The target was a DUF1257 domain-containing protein from the Terrabacteria group.

Target sequence: MSHFTRVRTTLTDTATLAAALRELGFAEVEVHDTAQALHGHRGDVRPETAEVIVRRQHLGIASNDLGFARREDGSYEAIVSEFDRRKYGEAWMKKLLSTYGYLTAVAFAEQHGFAIATDEVETEGTRRLTLRRTVV

Starting nanobody sequence: DVQLVESGGGLVQPGGSLRLSCAASESISEFAPRAWYRQGPGEQRELVAVILPPGFELYADSVKGRFTISRDNAKNMVYLLMSNLRPEDTAVYYCNRGPGGPWGQGTQVTVSS

In silico complex, binder last:
């Protein structure tokens, strides 16, 4: 009864996705050029494949692997164990997207010689950041 | 190879408003950054604003509170709404996806009394 659910995302950048997962506490994140099979909670090889994988031993004893598989349009879809649906549900996905967005902002600022100076959340949830030129 | 074309510049009095537009030749991921830069007379090109994954906007300190970046992904458009313009905002404004170019012709904004 080890089933996966697929959740569409708008995540596209592999390195940023891996970094966001690490920020959320996954110390071991696999990144593959070619999609690799996911494993079920018994260590069984599943037909589902992904390029970005958090193996089940890092998720919990009864978990399946957590995968992110690249779709044809270049975005990732999350492949989540049905047993972990509550833990990796909508609230967790919002944290992942927010973390991903912040890391994207930091990378962009650093490319231009800036650091984030202020971080304000608007009433509609928009994060408005200001930049400070870093001292060289 | 996506082409980006700027428009909407003009002559405006101090305190005035303008909306700049950046048209893309094809669809761009909503997670790809879109940026506005400007280059004033005798100055180096500087970053003005960036729109990033949904919910994130970056602004240079000099324009925070006065400028707003936005996008319409269905129309492949990025906008810069400029309010309370000052003479120091006089520049050629460019849109780009990152710091490396290539750069278009830009759109001239002139703030003069």
């Amino acid at each position: 009864m080890s089933h996966f659910t697929r959740v569409r995302t708008t995540l596209t950048d592999t390195a940023t996705l891996a970094a966001a997962l690490r920020e959320l506490g996954f110390a071991e994140v696999e990144v593959h050029d070619t999609a690799q099979a996911l494993h079920g909670h018994r260590g069984d090889v599943r037909p589902e494949t992904a390029e970005v994988i958090v193996r089940r031993q890092h998720l919990g004893i009864a978990s399946n692997d957590l995968g992110f598989a690249r779709r044809e349009d270049g975005s990732y879809e999350a492949i989540v164990s049905e047993f972990d649906r509550r833990k990796y549900g909508e609230a967790w996905m919002k944290k992942l997207l927010s973390t991903y967005g912040y890391l994207t902002a930091v990378a962009f600022a650093e490319q231009h010689g800036f650091a984030i100076a202020t971080d304000e959340v608007e009433t509609e949830g928009t994060r408005r950041l200001t930049l400070r030129r870093t001292v060289v | 190879d996506v082409q980006l074309v700027e428009s909407g510049g003009g002559l405006v009095q101090p305190g005035g408003s303008l909306r700049l537009s950046c048209a893309a030749s094809e669809s761009i991921s909503e997670f790809a950054p879109r940026a506005w830069y400007r280059q004033g007379p005798g100055e180096q090109r500087e970053l003005v604003a960036v729109i990033l994954p949904p919910g994130f906007e970056l602004y240079a300190d000099s324009v925070k509170g006065r400028f707003t970046i936005s996008r319409d992904n269905a129309k492949n458009m990025v906008y810069l709404l400029m309010s309370n313009l000052r003479p120091e905002d006089t520049a050629v404004y460019y849109c780009n996806r990152g710091p490396g170019g290539p750069w278009g012709q830009g759109t001239q904004v002139t703030v003069s009394s």

Every structure and binding outcome here came from prediction, not measurement.

## Trial 1: P53->L

Binder residue P53, in CDR2 (numbering is sequential along each chain), only grazed target G101. The predicted binding call for P53->L was a gain, and the variant became the template, the design on which further substitutions were made. L53 lay against target helix residues Y100 and T104, probably covering surface that proline could not reach. Binder L52 and L58 also picked up target F108, while some other contacts with F108 and H112 were lost.

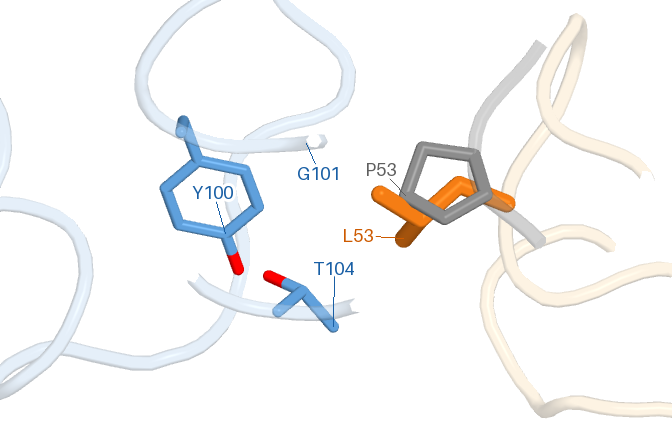
P53->L beside target Y100, G101 and T104, with the old side chain gray, the new one orange and target residues blue. The close-ups each come from a single predicted structure, whose polar contacts are dashed; some don't hold up in repeat predictions, and the text doesn't count them.

## Trial 2: F56->Q

In the binder's CDR2, F56 touched target helix residues S98 and G101 and strand residue R127. Predicted affinity following F56->Q turned out far lower than the template's. The variant could not be placed reliably on the target. A flexible, polar amide was probably a poor replacement for a ring lying between helix and strand.

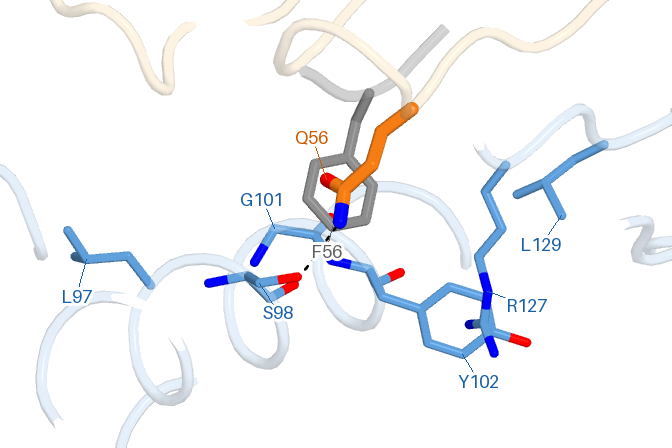
F56->Q among target S98, G101, Y102 and R127.

## Trial 3: F31->Y

The binder's CDR1 residue F31 rested against target T10, T12 and S75. In silico, F31->Y left affinity about the same, and the template was retained. Y31 kept T10 and T12 but not S75, suggesting that this site tolerated a hydroxyl without profiting from it.

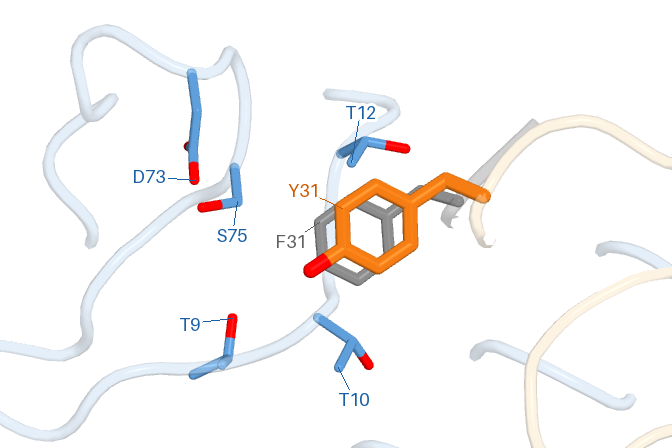
F31->Y near target T10, T12, D73 and S75.

## Trial 4: F56->Y

This substitution added a hydroxyl to binder F56, whose ring contacted target S98, G101 and R127. Predicted affinity for the target worsened sharply. Y56 still touched G101 and R127 and formed a hydrogen bond to the backbone of S98, so the contacts did not readily explain the loss. Possibly, stripping water from the hydroxyl cost more than the new bond repaid.

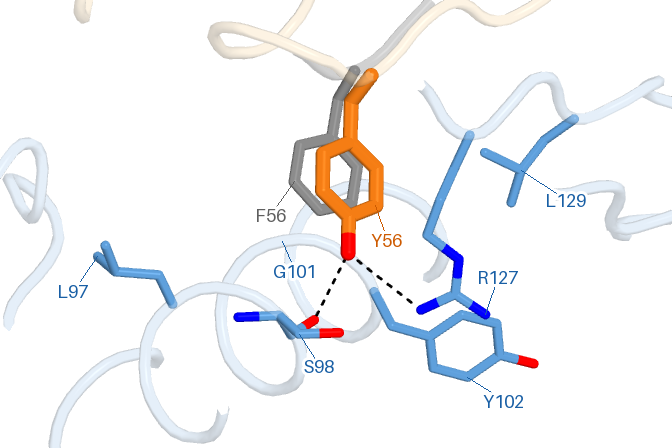
F56->Y with target S98, G101, Y102 and R127.

## Trial 5: L58->Q

Binder L58, in CDR2, sat against a hydrophobic patch formed by target F108, L129 and L131. The L58->Q variant was predicted to engage the target far less strongly than the template did. No dependable structure of the complex emerged. The likely problem was an amide placed among side chains that could offer it no hydrogen bonds.

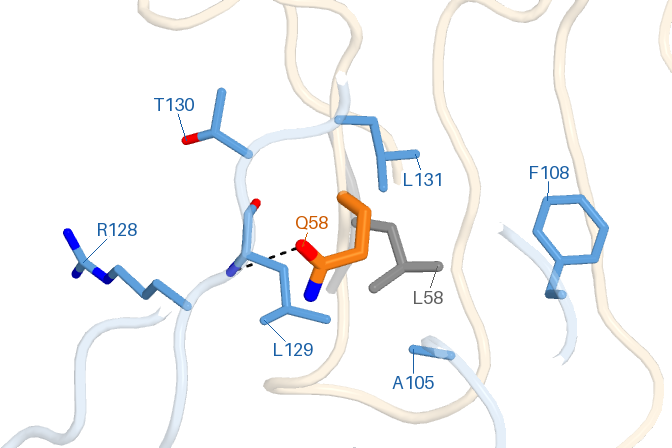
L58->Q beside target A105, F108, L129 and L131.

## Trial 6: L58->R

Arginine replaced the same binder leucine, the neighbor of target F108, L129 and L131. The computed binding call for L58->R was a large loss. The variant's position on the target was uncertain, but burying a long, charged side chain in a nonpolar patch would plausibly have been costly.

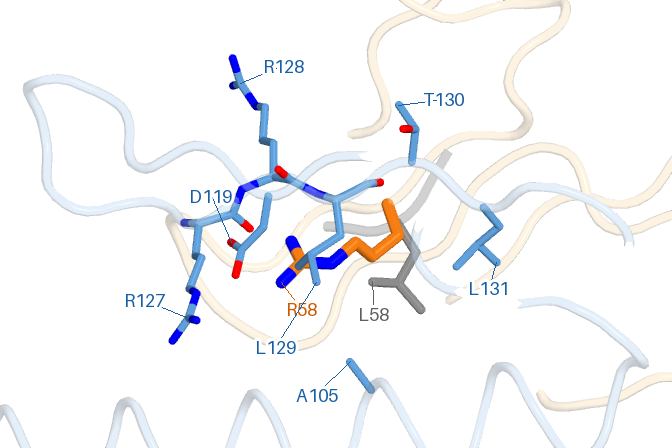
L58->R laid onto the template's pose, near target A105, D119, L129 and L131.

## Trial 7: L52->K

The binder's CDR2 residue L52 leaned on the target helix at T104, A105 and F108. Modelled affinity following L52->K turned out much lower, and no trustworthy binding arrangement was found. This largely nonpolar helix face probably gave lysine's charge nothing to replace the water it would have lost.

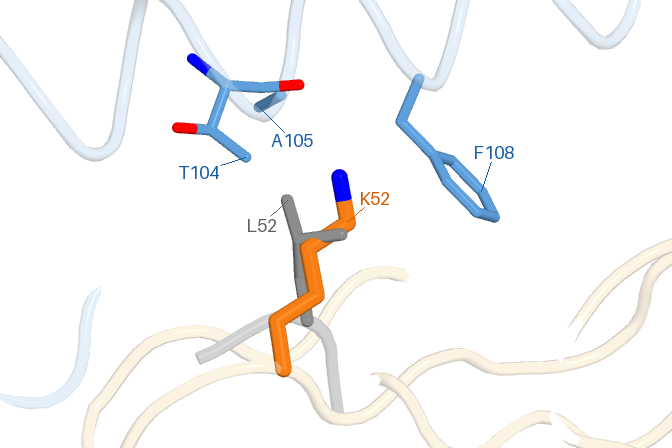
L52->K overlaid on the template's pose, with target T104, A105 and F108.

## Trial 8: L53->I

Binder L53 contacted target Y100 and T104, and L53->I moved its branch point closer to the backbone. In silico, affinity was essentially unaltered, so leucine stayed. I53 kept Y100 and lost T104, while binder F56 gained target L97. These small shifts may have offset each other.

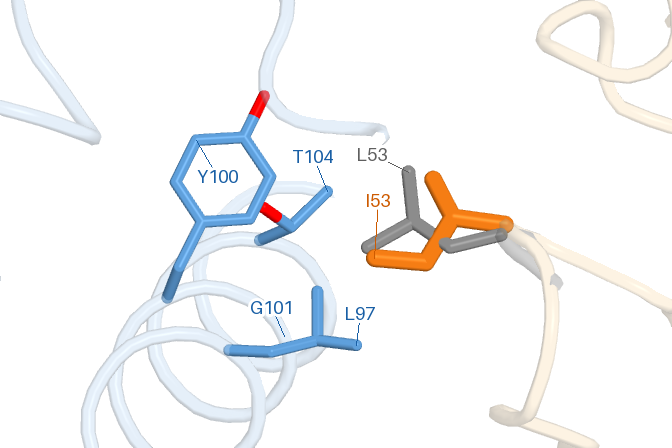
L53->I near target L97, Y100, G101 and T104.

## Trial 9: L52->F

An aromatic ring replaced binder L52, which touched target T104, A105 and F108. Predicted affinity worsened greatly. F52 reached the same residues, but the surroundings shifted: binder F31 lost target S75, L53 lost T104, and E57 lost its packing against R128, although other contacts appeared. The larger ring may have pushed its neighbors out of their preferred fit, so hydrophobicity alone seemed insufficient here.

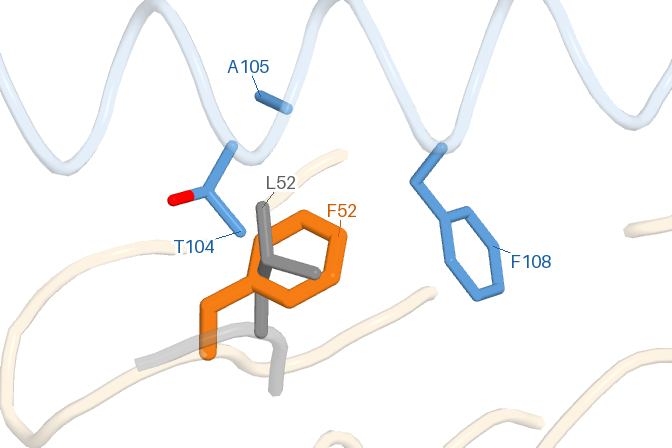
L52->F against target T104, A105 and F108.

## Trial 10: E57->N

Binder E57, in CDR2, made backbone hydrogen bonds with target R127 and L129, touched T126 and R128, and formed a salt bridge with R128. The E57->N variant was predicted to engage the target more strongly than the template did, and it became the new template.

N57 kept only the backbone bonds. Elsewhere, binder L58 gained target A105 and the backbone of binder F67 bonded to R128, while binder K64 lost its salt bridge to target E120. Releasing R128 may have let the chains settle together better, although the contacts did not establish a cause.

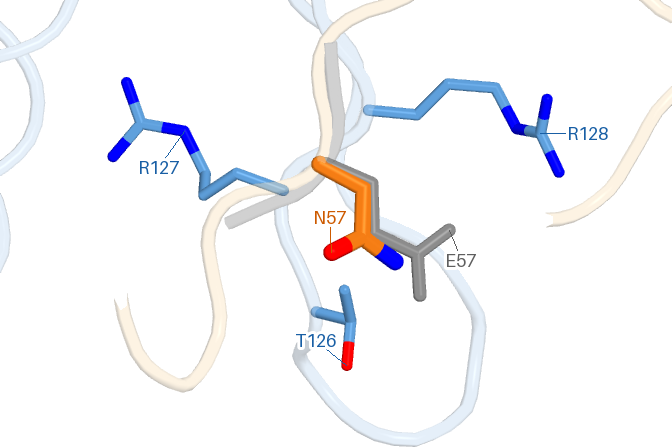
E57->N alongside target T126, R127 and R128.

## Trial 11: L58->N

In the new template, binder L58 touched target A105, F108, L129 and L131. The predicted binding call for L58->N was a heavy loss, with no reliable placement of the binder. Like glutamine, asparagine probably brought unsatisfied polar groups to the patch, and it offered little nonpolar surface in return.

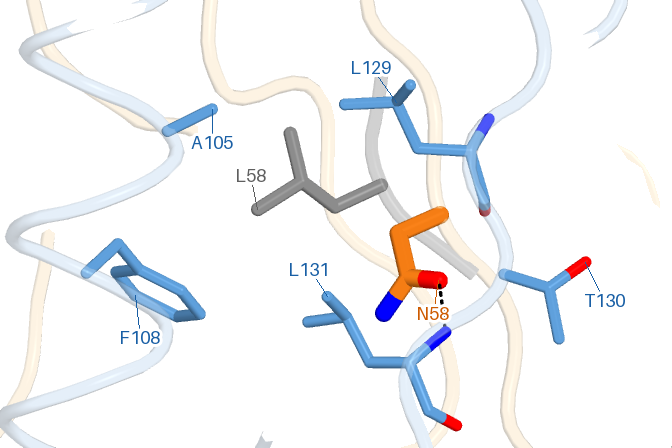
L58->N among target A105, F108, L129 and L131.

## Trial 12: P54->S

The binder's CDR2 residue P54 rested on target loop residue T10. Computed affinity following P54->S turned out far lower. S54 lost T10 and only brushed target G101. Because proline restricts the backbone, the substitution may also have loosened the turn that positioned the neighboring CDR2 residues.

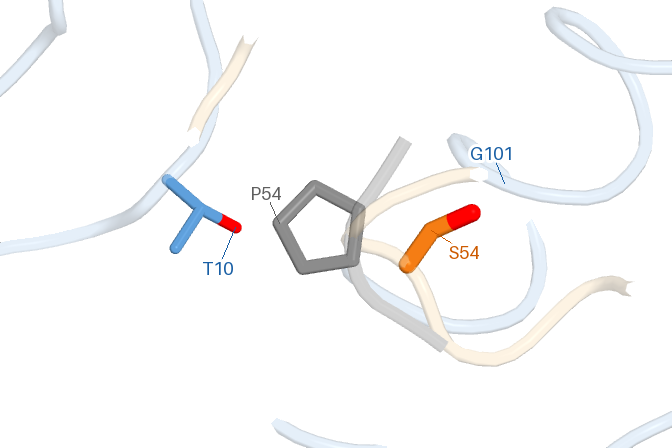
P54->S with target T10 and G101.

## Trial 13: Y59->F

Binder Y59, in CDR2, lay against target R128 and made backbone hydrogen bonds with L129 and L131. In silico, Y59->F made no appreciable difference to affinity and was not carried forward. F59 preserved all those contacts, which suggested that the hydroxyl was dispensable in this template.

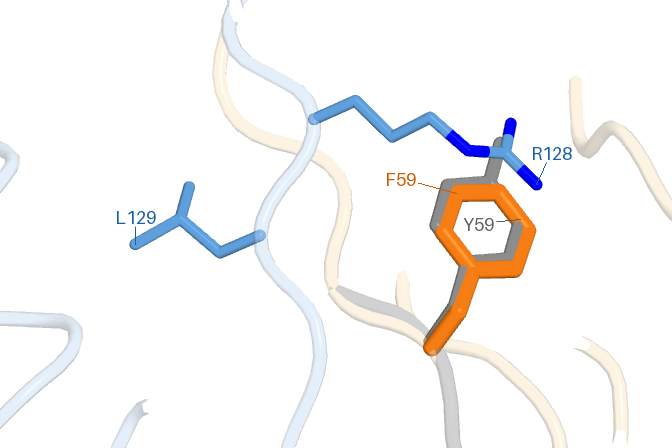
Y59->F next to target R128 and L129.

## Trial 14: F56->W

Tryptophan replaced binder F56, which still touched target S98, G101 and R127. Predicted affinity for the target improved, and the substitution joined the template. W56 kept those contacts and added Y102 and L129, while binder D61 gained target R132. The broader indole probably filled the space between helix and strand more fully, without presenting a hydroxyl at its tip as tyrosine had.

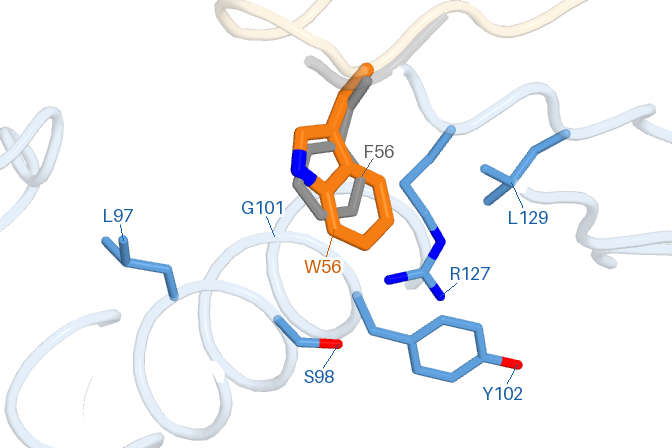
F56->W among target S98, G101, Y102, R127 and L129.

## Trial 15: L58->W

Tryptophan was next placed at binder L58, in the patch of target A105, F108, L129 and L131. The L58->W variant was predicted to engage the target much less strongly than the template did, and the complex could not be modelled with confidence. Since tryptophan is largely nonpolar, its size or shape was the likelier obstacle.

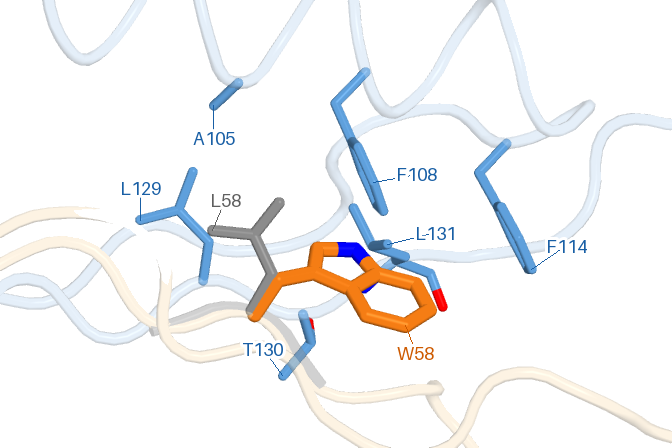
L58->W superimposed on the template's pose, near target A105, F108, F114, L129 and L131.

## What the predictions favored

The best design carried P53->L/F56->W/E57->N. It was predicted to bind far better than the starting nanobody, and its interface was modelled with confidence.

Final sequence: DVQLVESGGGLVQPGGSLRLSCAASESISEFAPRAWYRQGPGEQRELVAVILLPGWNLYADSVKGRFTISRDNAKNMVYLLMSNLRPEDTAVYYCNRGPGGPWGQGTQVTVSS

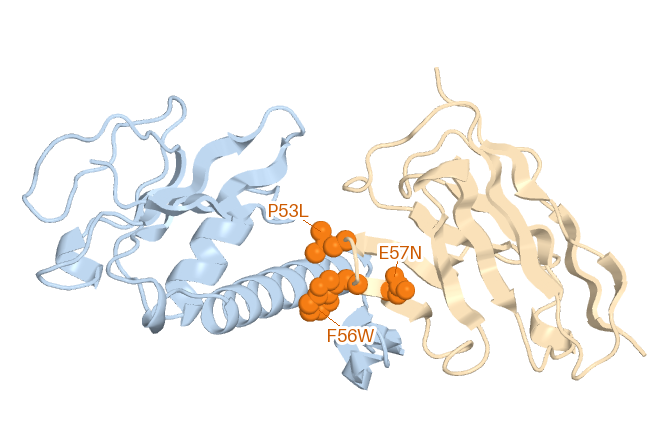
The whole final complex, with the target pale blue, the binder pale orange and the side chains of P53->L/F56->W/E57->N as orange spheres.

CDR2 carried most of the interface. The backbones of binder G55, N57 and Y59, extended by framework D61, paired with the target strand at R127, L129 and L131, while nearby side chains covered the adjacent helix. Framework L47 and CDR2 V50 added contact with target F108.

The predictions favored hydrophobic side chains matched in size to each site. Binder position 56 did best with tryptophan, ahead of phenylalanine. Positions 52 and 58, both against target F108, preferred leucine to every alternative tried. Position 53 accepted leucine or isoleucine against target Y100, whereas position 54 favored keeping proline. At 57, asparagine outperformed glutamate despite giving up a salt bridge, and at 31 and 59 either phenylalanine or tyrosine served.

The choices to avoid, by these predictions, were polar or charged side chains in the hydrophobic sites (lysine at 52, glutamine at 56, and glutamine, asparagine or arginine at 58), bulky rings in place of L52 or L58, tyrosine at 56 and serine at 54.